Tuning a minibinder against a GIY-YIG domain protein

The target was a GIY-YIG domain-containing protein, or possibly a single domain of it, with this sequence: MEEGWLYIVCNKRNGTLYLGVTSHLQQRIWQHREGLIEGFSKKYGCSRLVWTQHFSNLHDARQREWQMKKWKRAWKIELIEKDNPGWRDLWDDLNR

The starting design was a minibinder of 87 residues: LRQSPKFWANNFAVLVEVLRRARNNKARRKELLRKFLRAARKVIREGKKKSARKIARKIAKEVRKAQRTGKLDEKKVLKLIKELKKQ

Structure prediction before any mutation:
């Protein structure tokens, strides 16, 4: 079973948030950063990776995404700030 | 760290697809070709395998040609991308 990654990209601290799922996190974030994914995230410039969670299978990541899309914005912000209070761009951590 | 020939081949294929979808948007195509060339040059500078760097040089040549002509030879570039993926 293929692994999965749930992630949040944003355009700035406390800005527009985009929640996504992928089986290839580094590739997907590179594509966001280069403006290659059409739709909401590109429209609002969401390219900074601020939160991610690994899952051993993609299905579980998609189920979690479905749940989190129903969350209030404040809950997503609390989640981000729990592990990333400075809203650091985590892209460089992926490249290490 | 995981910017392998497979990583680049997959993302070059995405760039070809996005260029195809932008065929009627001259400004967008110019921007995309610039990004494509920058990415190919990164493989040329930083690629660990000599064969991957050689293929990336051929891809960069096609992208530069497209910058001058406005049209990417997609068949040729996709063939080079397939070769890169095998490295």
């Amino acid at each position: 079973m293929e692994e999965g990654w749930l992630y949040i990209v944003c355009n700035k601290r406390n800005g527009t948030l985009y929640l996504g799922v992928t089986s290839h996190l580094q590739q997907r974030i590179w594509q966001h950063r280069e403006g290659l994914i059409e739709g909401f995230s590109k429209k609002y410039g969401c390219s900074r990776l601020v939160w991610t969670q690994h899952f051993s299978n993609l299905h579980d990541a998609r189920q979690r995404e479905w749940q989190m899309k129903k969350w209030k914005r404040a809950w997503k912000i609390e989640l981000i700030e729990k592990d990333n209070p400075g809203w650091r761009d985590l892209w460089d951590d992926l490249n290490r | 760290l995981r910017q392998s020939p497979k990583f680049w081949a997959n993302n070059f294929a995405v760039l070809v697809e996005v260029l195809r979808r932008a065929r009627n948007n001259k400004a967008r195509r110019k921007e995309l070709l610039r990004k494509f060339l920058r990415a190919a040059r990164k493989v040329i500078r930083e690629g660990k395998k000599k064969s991957a760097r050689k293929i990336a040089r051929k891809i960069a040549k096609e992208v530069r040609k497209a910058q001058r002509t406005g049209k990417l030879d997609e068949k040729k570039v996709l063939k080079l991308i397939k070769e890169l993926k095998k490295q």

The site centred on a helical stretch of the target carrying Gln26, Gln27, Trp30, Gln31 and Glu34, followed by a loop with Gly35, Leu36 and Glu38. The binder's first helix lay against the glutamines, Trp30 and Leu36, while its second helix reached the loop. All structures and outcomes here were computed predictions, and none was checked by experiment. Each variant was made from the best design so far, called the template.

Lys35Arg, in the binder's second helix, was expected to lower affinity for the target. The lysine had only grazed target Glu34, yet with arginine the binder could not be placed with confidence. The charge was unchanged, and so faint a contact did not explain the loss.

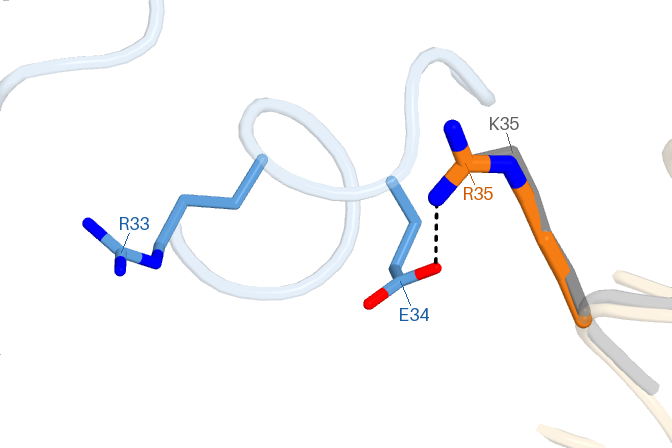
Lys35Arg near target Arg33 and Glu34, with the old side chain in gray, the new one in orange and target residues in blue. Each close-up shows one of several predicted models, with close polar atoms joined by dashes; the text follows the consensus of the predictions, so the two can differ.

Judged against the template, Arg2Pro in the binder's opening loop improved predicted binding. The arginine had brushed target Gln26, and the proline made no lasting contact. Proline restricts the backbone, so it may have helped by steadying the loop. This variant became the template.

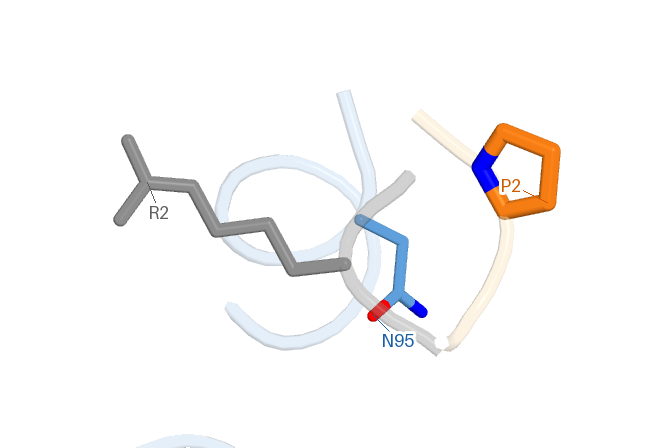
Arg2Pro near target Asn95, with the old binder laid onto the new pose.

In a word, the forecast for Val14Ser in the first helix was worse, and by a wide margin. Valine had rested against target Gln31, and the serine variant had no reliable placement. A small polar side chain probably could not replace that packing.

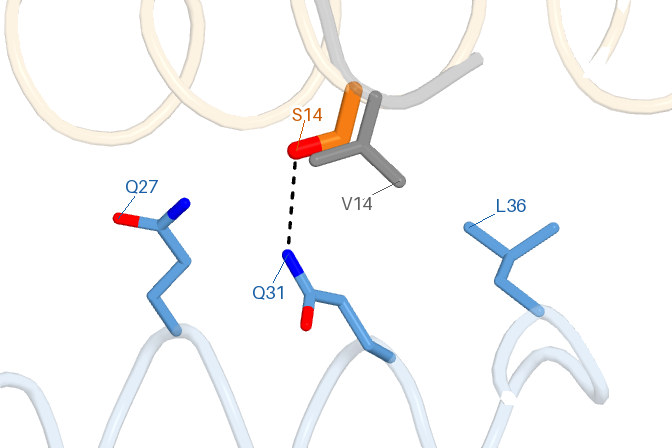
Val14Ser with target Gln27, Gln31 and Leu36.

According to the prediction, the Val14Leu variant also bound far worse than the template. Leucine kept the position hydrophobic, but again no convincing complex emerged. Taken with the serine result, this suggested that the space beside target Gln31 suited valine's compact, branched shape.

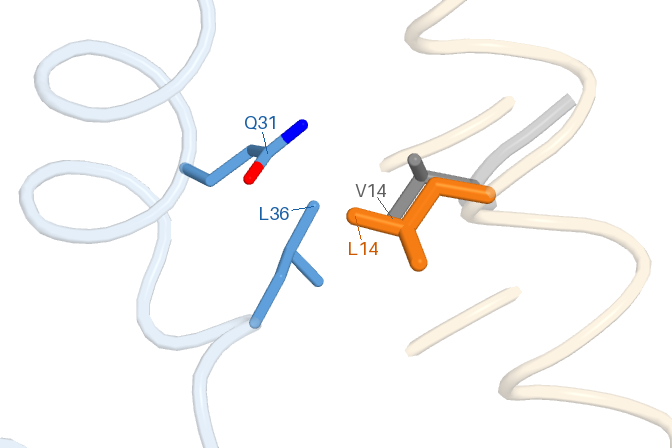
Val14Leu with target Gln31 and Leu36.

What Lys35His produced was much weaker predicted binding. In the Pro2 template, the binder's Lys35 formed a salt bridge with target Glu34. Histidine is shorter and mostly uncharged, so it presumably could not keep that pairing, and the binder's position became uncertain.

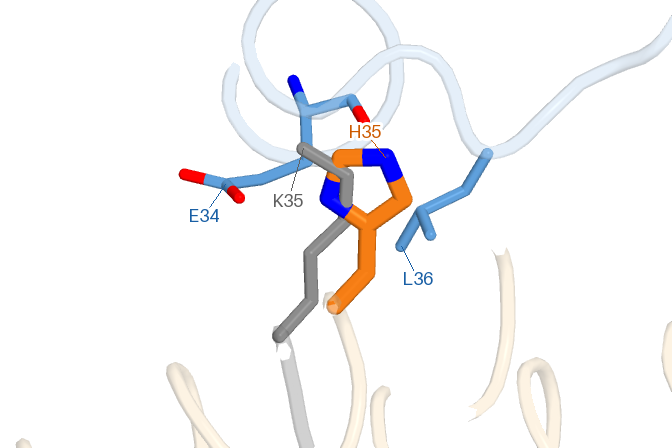
Lys35His with target Glu34 and Leu36.

The Arg38Lys mutant was expected to bind about as well as the template. This second-helix arginine had only skimmed target Glu34, and the lysine held no steady contact, so there was apparently little to lose. The template kept Arg38.

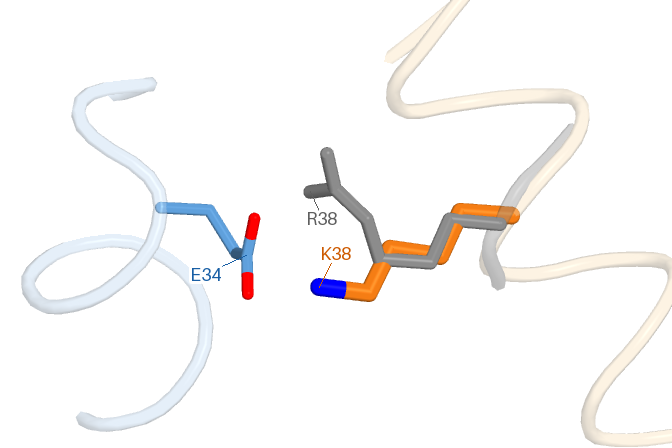
Arg38Lys beside target Glu34.

Lys35Gly was predicted to lower affinity sharply. It removed the side chain that paired with target Glu34 and left no dependable binding arrangement. Glycine also tends to loosen helices, which may have added to the cost.

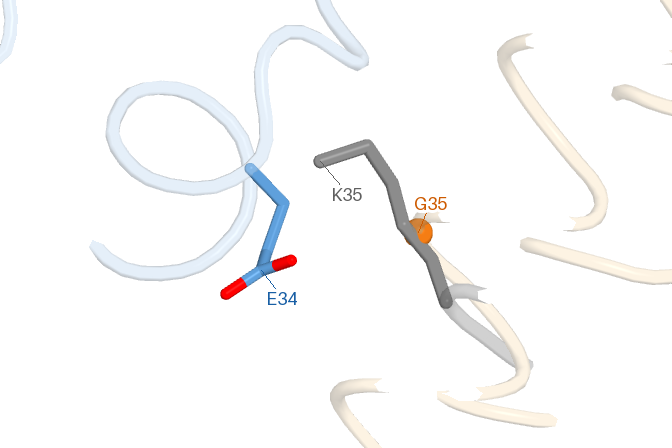
Lys35Gly beside target Glu34.

Compared with the template, Asn11Gly in the first helix gave better computed binding. The asparagine had packed against target Trp30 and Gln31 and hydrogen bonded to the latter, whereas glycine only brushed Gln27 and Trp30. The binder's Asn10 also lost its hydrogen bond to target Gln27. These losses did not explain a gain, though removing the side chain may have let the helix settle more comfortably. Gly11 joined Pro2 in the template.

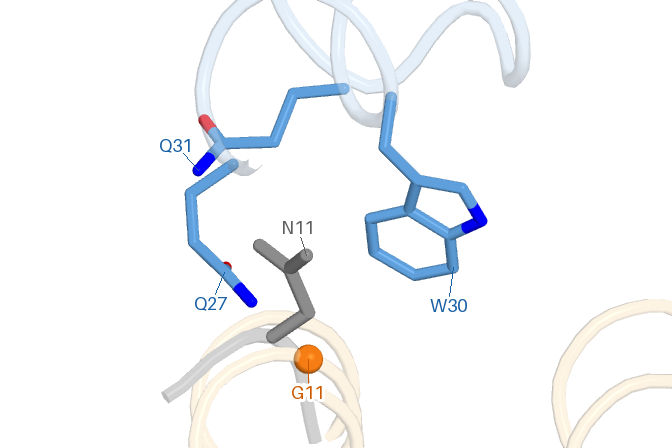
Asn11Gly with target Gln27, Trp30 and Gln31.

The one-word prediction for Leu1Met, at the tip of the opening loop, was worse. Leucine had leaned on target Arg96, while methionine made only glancing contact with Asn95. The more flexible side chain may have held the end of the binder less firmly.

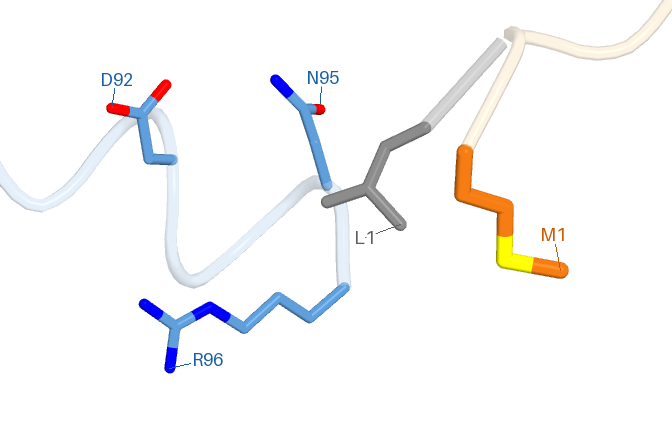
Leu1Met with target Asp92, Asn95 and Arg96.

As modelled, the Trp8Tyr variant bound far worse than the template. The binder's Trp8, in the first helix, had packed against target Trp30, and with tyrosine no clear docking position was found. An aromatic ring alone seemed insufficient, perhaps because the contact needed tryptophan's broader surface.

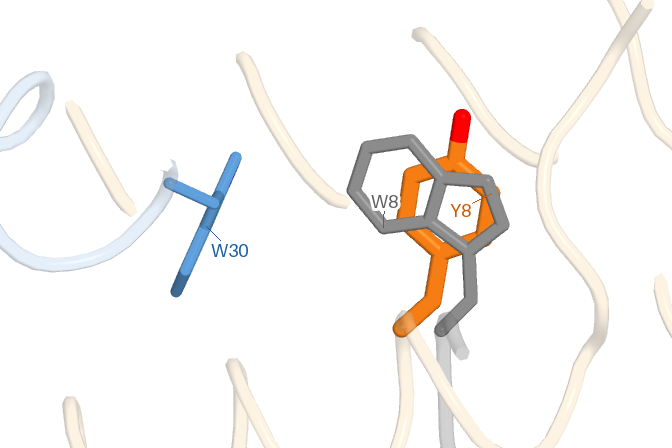
Trp8Tyr beside target Trp30.

Leu15Tyr, further along that helix, produced weaker predicted binding. Like leucine, tyrosine lay against target Trp30 and Leu36, and it added a hydrogen bond to Glu34. The contacts alone did not account for the decline. The larger ring may have fitted less well, or its hydroxyl may have competed with the binder's Lys35 for that glutamate.

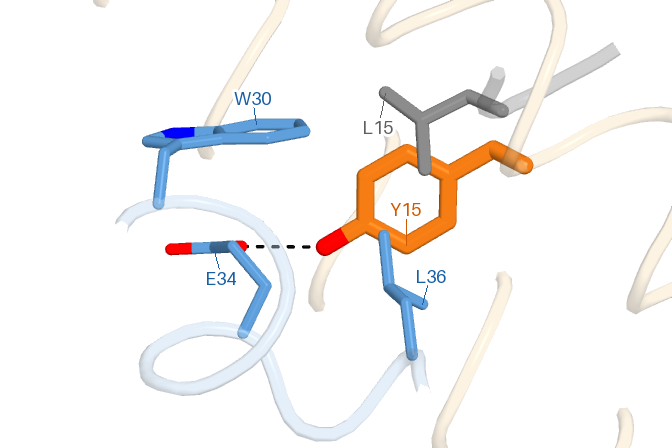
Leu15Tyr with target Trp30, Glu34 and Leu36.

The Lys35Glu mutant was expected to bind far less avidly than the template. By this stage the lysine both formed a salt bridge with target Glu34 and hydrogen bonded to its backbone. The variant could not be positioned reliably, plausibly because the negative charges repelled. Since arginine, histidine and glycine had also lost ground, lysine's shape probably mattered along with its charge.

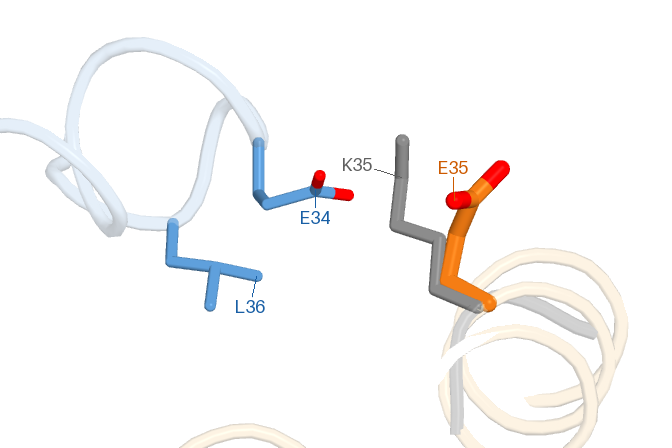
Lys35Glu with target Glu34 and Leu36, the variant laid onto the earlier design's pose.

Arg28Phe, in the second helix, was predicted to reduce affinity. Arginine had made a hydrogen bond to the backbone of target Gly35 and a salt bridge with Glu38, despite lying near the target's positive Lys42. Phenylalanine scarcely reached Glu38 and Lys42. Losing the polar contacts apparently outweighed any relief from repulsion.

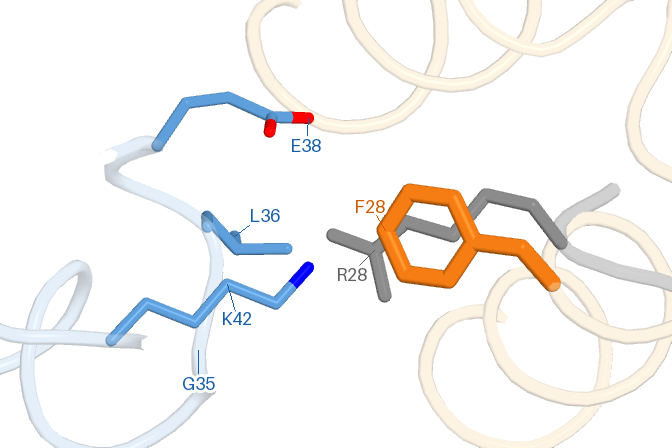
Arg28Phe with target Gly35, Leu36, Glu38 and Lys42.

Set against the template, Phe7His in the first helix greatly diminished modelled binding. Phenylalanine had nestled against target Gln26, Gln27 and Trp30, with its backbone hydrogen bonded to Gln27. The histidine variant had no trustworthy placement, suggesting that a smaller, more polar ring covered this patch poorly.

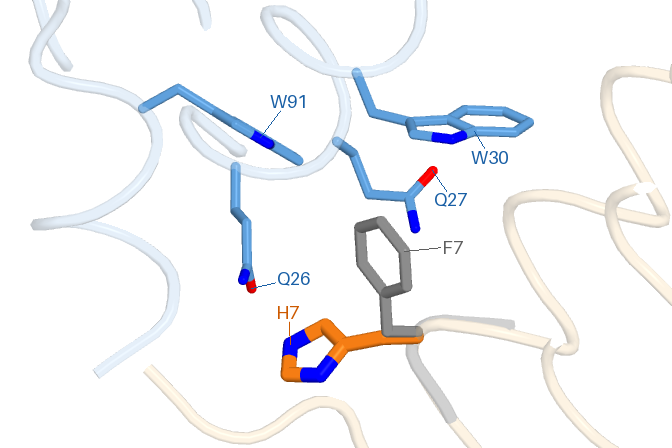
Phe7His with target Gln26, Gln27, Trp30 and Trp91, the variant laid onto the earlier design's pose.

Summed up in a word, the predicted effect of Gln3His in the opening loop was neutral. Glutamine had hydrogen bonded to target Gln26 and Asn95. Histidine kept the bond to Gln26 and packed against both residues, seemingly an even trade. The mutation was not carried forward.

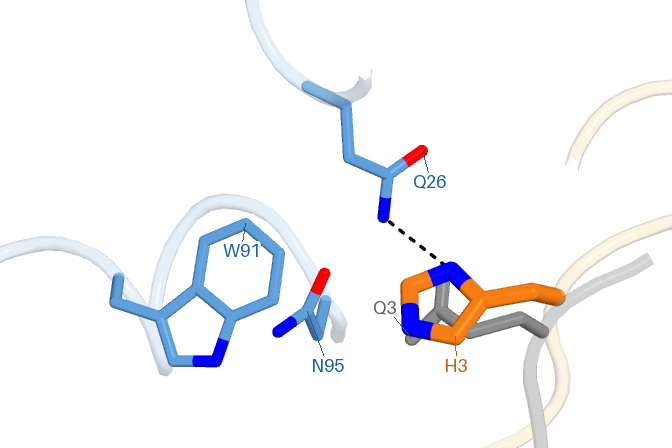
Gln3His with target Gln26, Trp91 and Asn95.

According to the prediction, the Gln3Leu variant bound far better than the template. Leucine gave up the hydrogen bonds to target Gln26 and Asn95 and instead settled against Trp91 and Asn95. Exposed hydrogen bonds often earn little because water competes for them, so covering the tryptophan with a hydrophobic side chain was probably worth more. Neither glutamine nor histidine had made that contact. The mutation was kept.

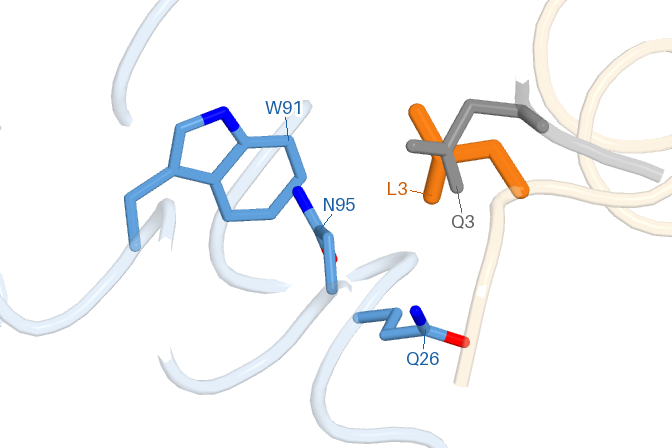
Gln3Leu with target Gln26, Trp91 and Asn95.

The best design overall combined Arg2Pro, Gln3Leu and Asn11Gly. It had a confidently modelled interface and was predicted to bind far better than the start.

Its sequence was: LPLSPKFWANGFAVLVEVLRRARNNKARRKELLRKFLRAARKVIREGKKKSARKIARKIAKEVRKAQRTGKLDEKKVLKLIKELKKQ

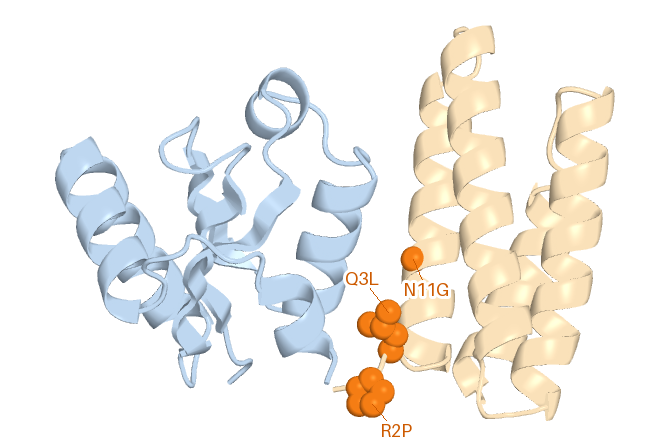
The final complex, with the target in pale blue, the binder in pale orange and side chains that differ from the start as orange spheres.

Overall, the predictions favored a closely fitted hydrophobic face on the binder's first helix. Phe7 and Trp8 supplied large aromatic surfaces against target Trp30, Val14 fitted against Gln31, and Leu15 spanned Trp30 and Leu36, while binder position 11 did better with glycine than asparagine. In the opening loop they favored Leu1, Pro2 and Leu3. In the final complex, the Leu1 backbone hydrogen bonded to target Gln26, Leu94 and Arg96, Pro2 rested on Arg96, and Leu3 covered Trp91 and Asn95.

On the second helix, the predictions favored positive side chains facing the target's acids, with Arg28 at target Glu38 and Lys35 at target Glu34. Binder Arg38 also paired with Glu34 in the end, although lysine had been tolerated there earlier. The changes to avoid, on this computed evidence, were replacing the binder's Lys35 even with arginine, trading Arg28 for an uncharged ring, shrinking the aromatics at positions 7 and 8, and altering the size or shape of Leu1, Val14 or Leu15.